# Nanobody substitutions against a Bacteroidota DUF7793 protein

A strand phenylalanine lies near a helix and a glutamate-bearing loop on the target, a DUF7793 domain-containing protein from Bacteroidota. All binding effects and structures described here come from computational prediction, not from experiment.

Target sequence: MKKQSFKYITIWTNDEHPDVLFSAYASKLEITLDIAHELIRSRLEFCDGKPMYVLIDFTNVKSVTKEARDYMNSPDGGLKGVLGGAFLSANVVATLFINLFLKVSPPVVPAKFFTNRVDALVWLQKIRIEKLEFA

Starting nanobody: QVQLQESGGGLVQSGGSLRLSCAASRNISDFIEMGWYRQAPGNQRELVASILGKDFLRYVDSVKGRFTISRDIAENTVYLQMNSLNPEDTAVYYCKGVTLEGYEIIPYWGKGTQVTVSS

Predicted starting complex, target first:
């Protein structure tokens, strides 16, 4: 198991699922563009640029600016080195709406929001297995 | 913290059937994954069958159509029904369960049960 705390985010792995990054943001974080750049730099530093599946706990995030959201969703920015993403949210209703929107307008990589960390990890493992069998 | 106990192994003739059981000391609906692995002498331990989450089933190619994994939540038990057994299925069969404790992923293993298929 490897674990590291950065300025805005704590990132870790475990030996059972070594290609999944777990992360949790700092308390009451308001993500601006500058913070988003630092979050992505931290992830890429942690994994030495290796492509990974990510499980991100958003429950501590207060807000995300439009510019930060656009950067975080960009292939050359926030999605750099991401094979698929599962995102934890405390808001059940918002999660349902976001997931419906993602179905209609799919992102560059598989992405889905969850309110339960077991369901998030199961989904990540399912898409990982399906990708390996298809490759 | 979690105990897994296999039963149902033994000696069987080629073409026969066995049913393995894995009883868990904890509610099996709490597991990310449960499954069966096997290890023959001189080989590495390999996946035989697993259930990821509620109903995502996986089988190694050599057992597809012959083996069936299932679970009974009320009995806290995972089963492996093994049909059309052949000598290549001879191995120690291990039950594995994977839990998520906070953000820690923790594997648990049973002690194993011997399956021997005679020709």
């Amino acid at each position: 198991m490897k674990k590291q705390s950065f300025k805005y985010i704590t990132i870790w792995t475990n030996d059972e699922h070594p290609d999944v990054l777990f992360s949790a943001y700092a308390s009451k974080l308001e993500i601006t563009l500058d913070i988003a750049h630092e979050l992505i730099r931290s992830r890429l530093e942690f994994c030495d640029g290796k492509p990974m599946y990510v499980l991100i706990d958003f429950t501590n995030v207060k807000s995300v600016t439009k510019e930060a959201r656009d950067y975080m969703n960009s292939p050359d920015g926030g999605l750099k080195g991401v094979l698929g993403g599962a995102f934890l949210s405390a808001n059940v209703v918002a999660t349902l709406f976001i997931n419906l929107f993602l179905k209609v307008s799919p992102p560059v990589v598989p992405a889905k929001f969850f309110t339960n960390r077991v369901d998030a990890l199961v989904w990540l493992q399912k898409i990982r297995i399906e990708k390996l069998e298809f490759a | 913290q979690v105990q897994l106990q296999e039963s149902g192994g033994g000696l069987v003739q080629s073409g026969g059937s066995l049913r393995l059981s894995c009883a868990a000391s904890r509610n099996i609906s709490d597991f990310i994954e449960m499954g069966w692995y096997r290890q023959a002498p001189g080989n590495q331990r390999e996946l035989v069958a697993s259930i990821l989450g509620k109903d995502f089933l996986r089988y190694v190619d050599s057992v597809k159509g012959r083996f069936t994994i299932s679970r009974d939540i009320a009995e806290n038990t995972v089963y492996l029904q093994m049909n059309s057994l052949n000598p290549e299925d001879t191995a120690v069969y291990y039950c594995k369960g994977v839990t998520l404790e906070g953000y820690e992923i923790i594997p648990y293993w049973g002690k194993g049960t011997q399956v021997t298929v005679s020709s």

Residues are numbered sequentially along each chain, not by an antibody scheme. Each candidate is made from the running best, initially the starting nanobody, and compared with it.

## CDR3 at the helix and strands

The first candidate carries L100->M in CDR3, and computed binding goes up. Both side chains lie against target R117 and V118, so the contacts do not explain the gain, though flexible methionine may fit the helix more easily. The substitution is carried forward.

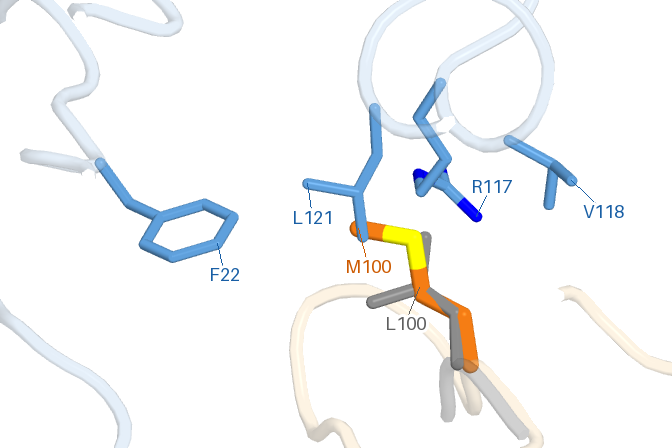
L100->M near target F22, R117, V118 and L121, with the old side chain gray, the new one orange and target residues blue. The close-ups each come from a single predicted structure, whose polar contacts are dashed; the description keeps to bonds found in a majority of the models.

With Y103->Q and I105->V in CDR3, the next candidate outperforms the running best in silico. Binder Q103 keeps target W12 but gives up tyrosine's contacts with L88 and R117 and its hydrogen bond to D57. Binder V105 retains target N14 and E16 while losing H17, F22 and L121. Backbone hydrogen bonds to target N14 and R117 also disappear. These losses leave the gain unexplained, and both substitutions are kept.

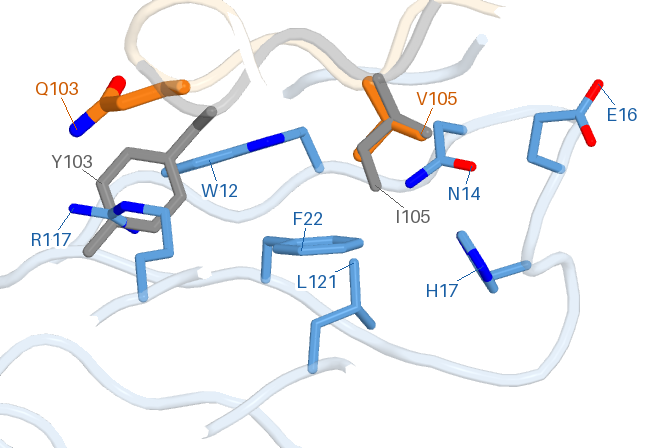
Y103->Q and I105->V among target W12, N14, E16, F22 and R117.

## CDR2 and CDR3 along the helix

Pairing L52->F in CDR2 with V105->A in CDR3 is predicted to be strongly deleterious. Binder F52 trades target K126 for L121, while A105 still meets N14 and E16. Despite new contacts elsewhere in CDR3, binder M100 leaves target R117 and V118, which may account for the decline. Neither substitution is retained.

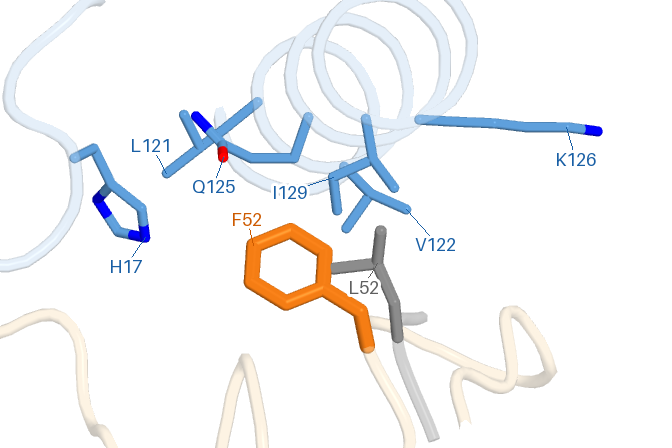
L52->F beside target L121, V122, Q125 and K126.

The combination of F56->I in CDR2 with V98->T and M100->F in CDR3 is computed to be favorable. Binder F100 adds target F22 to methionine's contacts with R117, V118 and L121, plausibly filling a hydrophobic patch between strand and helix. Binder T98 meets target E16 more fully, and V105 regains its backbone hydrogen bond to N14. The smaller I56 keeps target K126 but loses I129. No substitution can be credited alone, and all three enter the running best.

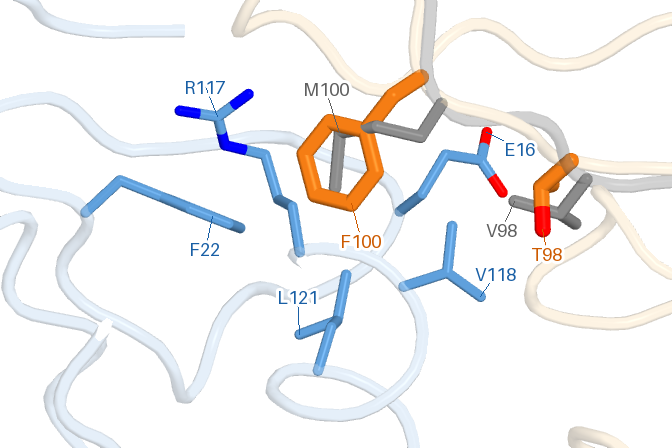
M100->F and V98->T with target E16, F22, R117, V118 and L121.

Together, I56->M, F100->W and E104->Q are predicted to be neutral. Binder M56 reaches target I129, and W100 adds target L55 and a hydrogen bond to the R117 backbone. In CDR3, Q104 rests against target M1 and hydrogen-bonds to N14. Losses may offset these gains, since binder I32 leaves target V118 and V105 loses packing against N14 and F22. The running best stands.

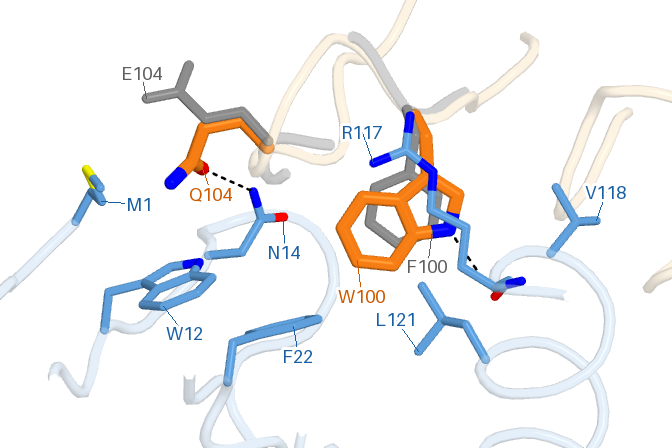
F100->W and E104->Q near target M1, N14, F22 and R117.

F100->W alone leaves computed binding about level. Tryptophan covers the same target residues as phenylalanine, and its ring NH can donate the new hydrogen bond to the R117 backbone. Other CDR3 hydrogen bonds form, but binder I32 again loses target V118. Either aromatic residue appears to suit the patch, and F100 stays.

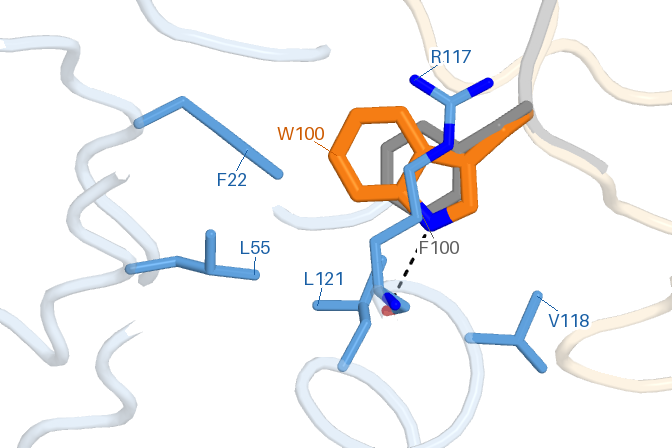
F100->W with target F22, L55, R117, V118 and L121.

## The middle and base of CDR3

The G102->T candidate underperforms in silico. Glycine only grazes target R117, whereas threonine forms a backbone hydrogen bond to it, so the contacts offer no reason for the decline. A branched side chain may restrict a loop shape that glycine permits. G102 is retained.

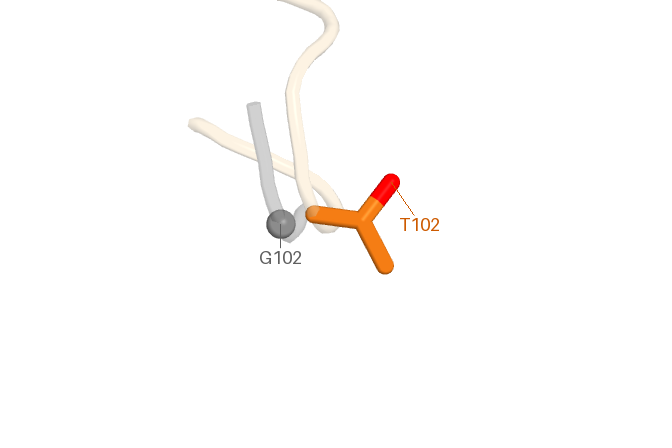
G102->T, with no target residue near enough to be drawn.

When F100->M accompanies P107->E, computed binding goes down sharply. The binder can no longer be placed reliably, so its new contacts are unknown. The pair removes the ring that meets target F22 and replaces a rigid proline beside target E16 with a potentially repulsive negative charge. Either could contribute, and both are dropped.

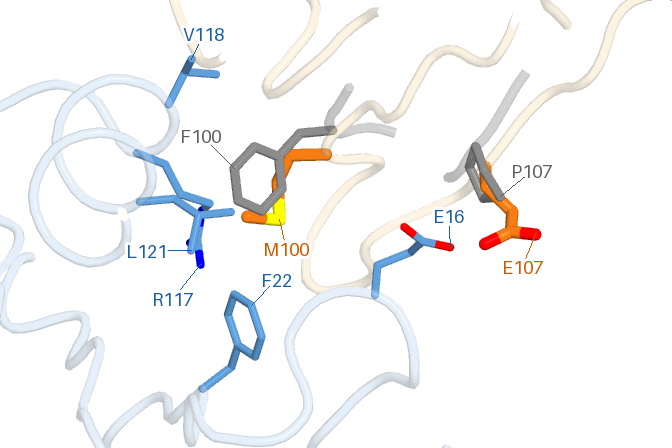
F100->M and P107->E with target E16, F22, R117, V118 and L121.

## CDR1 and neighboring CDR2 positions

I32->M in CDR1 is computed to be highly unfavorable. Methionine keeps isoleucine's contacts with target V118 and L121 and adds V122, which does not explain the loss. The compact, branched isoleucine may fit the helix or support its own loop better, and it remains in the running best.

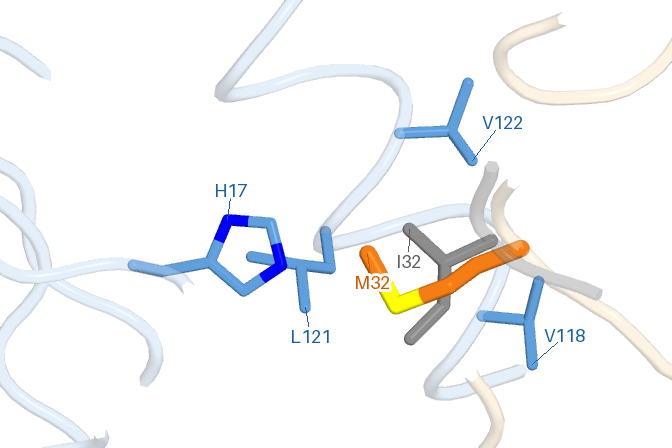
I32->M beside target H17, V118, L121 and V122.

A candidate combining I32->M, G53->I in CDR2 and E104->G in CDR3 underperforms by a wide margin in silico. Its placement is too uncertain to assign contacts. In the running best, G53 skims target V122 and E104 skims M1, so isoleucine might crowd the helix and glycine might loosen CDR3. However, I32->M could be sufficient to explain the result. None is kept.

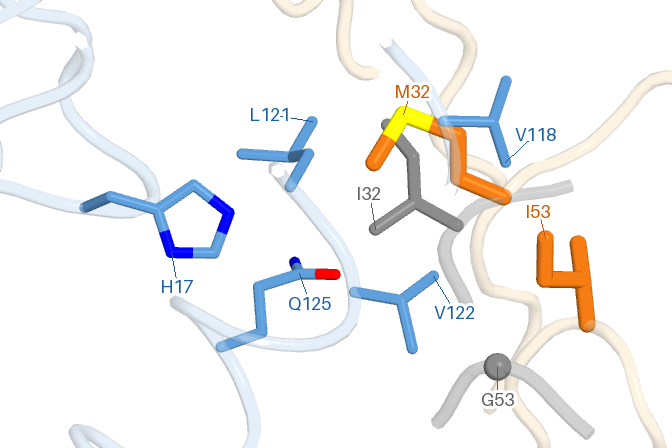
I32->M and G53->I near target V118, L121, V122 and Q125.

I32->M with L52->T is predicted to be severely deleterious. The binder adopts a different pose, with T52 against target E133 and M32 only brushing I129 and E133. Their former contacts with target V118, L121, V122 and Q125 are gone, suggesting a lost hydrophobic hold on the helix. Threonine's share is unresolved, and the pair is discarded.

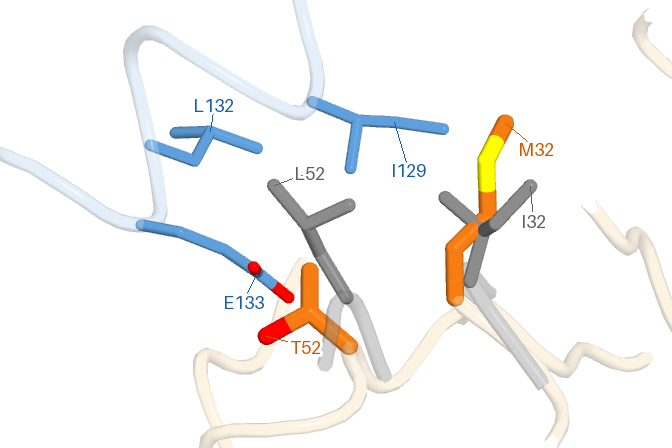
L52->T and I32->M near target I129, L132 and E133, with the old binder laid onto the new pose.

## CDR2 and CDR3 across the site

With R58->L in CDR2 and F100->N in CDR3, computed binding goes down steeply. No dependable arrangement of the complex emerges. Leucine removes a positive charge near target R128, which might be expected to help, but small, polar asparagine is a poor chemical match for target F22, V118 and L121. Loss of the ring is the likelier cause, although it is not isolated. Neither is adopted.

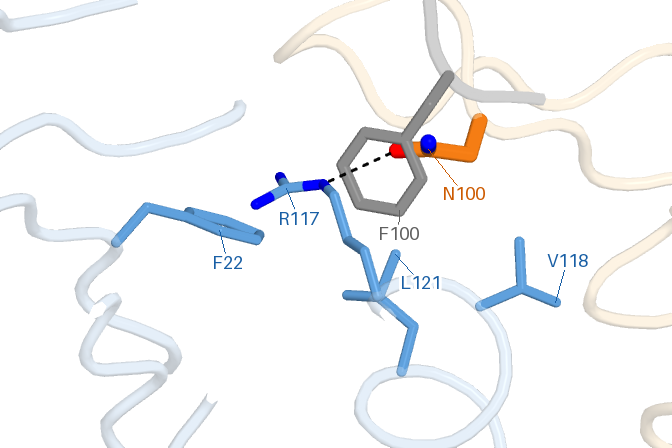
F100->N with target F22, R117, V118 and L121.

R58->H plus E104->N performs about as well as the running best in silico. Histidine removes the like-charge pairing with target R128 but finds no consistent partner, and binder position 104 exchanges a glancing contact with target M1 for one with N14. Additional CDR3 hydrogen bonds come with the loss of the contact between binder I32 and target V118. Both substituted positions seem peripheral, and the running best is unchanged.

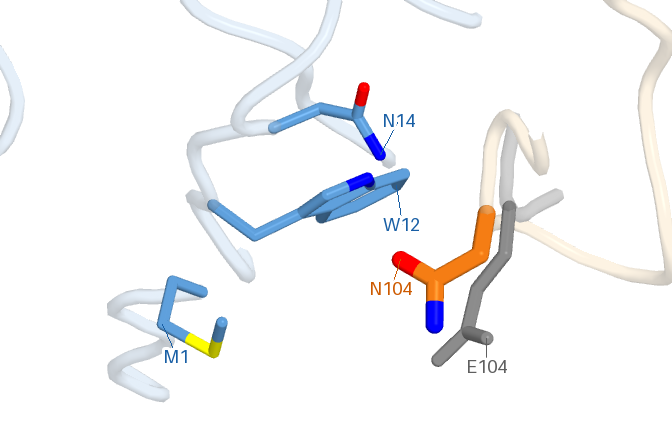
E104->N near target M1, W12 and N14.

Restoring starting residues through I56->F, F100->L and V105->I is computed to be unfavorable. Binder F56 regains target I129 and I105 regains L121, but L100 loses target F22 and L121, and T98 leaves E16. Extra bulk at the flanks apparently fails to compensate for these losses. The reversions are not kept.

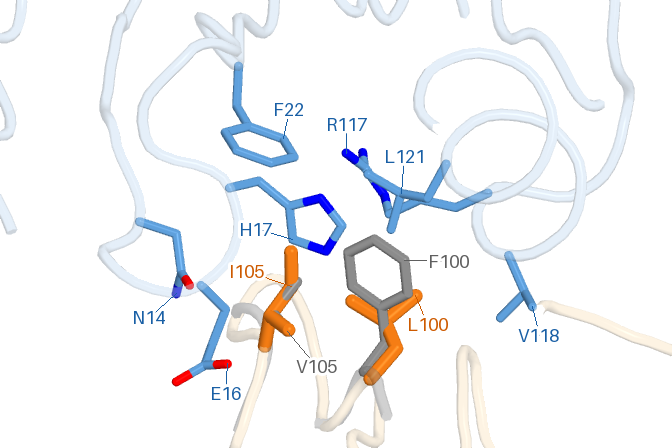
V105->I and F100->L among target N14, E16, F22, V118 and L121.

After L52->S in CDR2, computed binding goes down. Leucine sits against target V122 and Q125, whereas serine hardly reaches them and the binder shifts. This stretch of helix appears to need a larger nonpolar partner, and L52 stays.

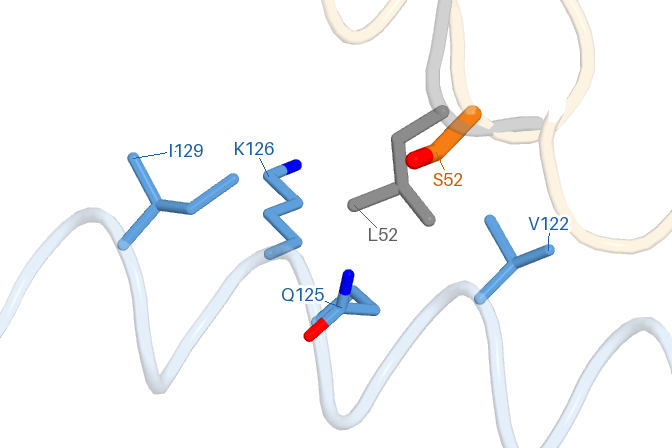
L52->S beside target V122, Q125, K126 and I129.

I56->T in CDR2 together with K96->P in CDR3 is predicted to be strongly deleterious. In the shifted pose, T56 loses target K126, and P96 meets V118 in place of lysine's salt bridge to E16. Binder T98 also leaves E16. The lost charge pair, proline's backbone constraint and the smaller, polar T56 may all contribute. The candidate is set aside.

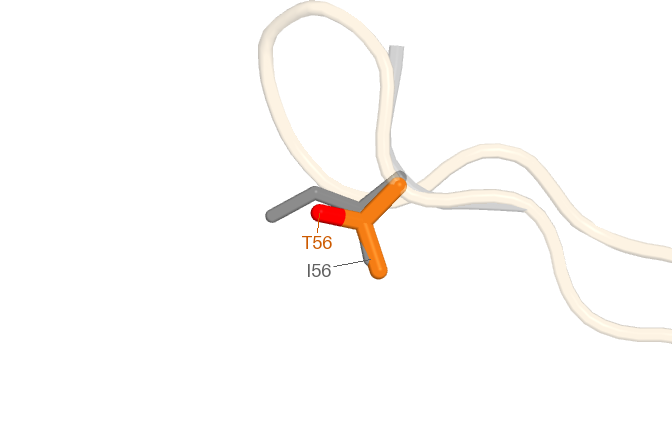
I56->T with the old binder laid onto the new pose and no target residue near enough to be drawn.

## The interface as a whole

The overall best design carries F56->I, V98->T, L100->F (by way of methionine), Y103->Q and I105->V. It far outperforms the starting nanobody in silico, and its interface is predicted with confidence.

Final nanobody: QVQLQESGGGLVQSGGSLRLSCAASRNISDFIEMGWYRQAPGNQRELVASILGKDILRYVDSVKGRFTISRDIAENTVYLQMNSLNPEDTAVYYCKGTTFEGQEVIPYWGKGTQVTVSS

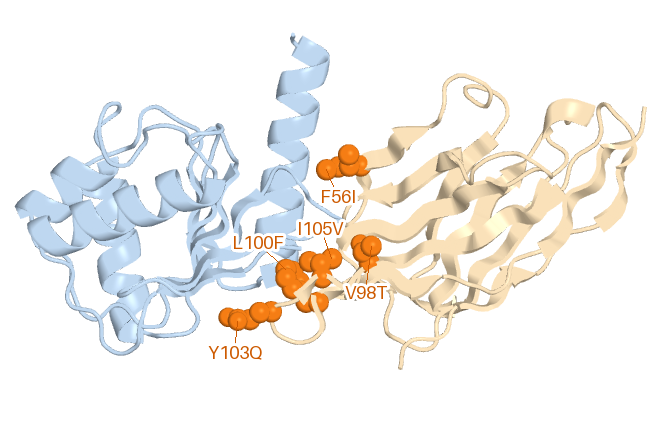
The final complex, with the target pale blue, the binder pale orange and side chains that differ from the start as orange spheres.

The predictions favor hydrophobic coverage of the target helix and adjoining strand. This means an aromatic residue at binder position 100 against target F22, R117, V118 and L121, isoleucine at 32 against V118 and L121, and leucine at 52 against V122 and Q125. At the target loop, the favored design pairs binder K96 with E16, supported by T98 and P107, while the V105 backbone hydrogen-bonds to target N14. Binder I56 and Q103 meet target K126 and W12, respectively. Evidence for these loop and flanking contacts comes only from combined substitutions.

The predictions disfavor methionine at binder position 32, serine at 52 and threonine at 102. Less certainly, they also argue against a small polar residue at 100 and against replacing K96 or P107. Positions 58 and 104 appear to tolerate polar alternatives, but extra contacts or hydrogen bonds do not by themselves raise computed binding.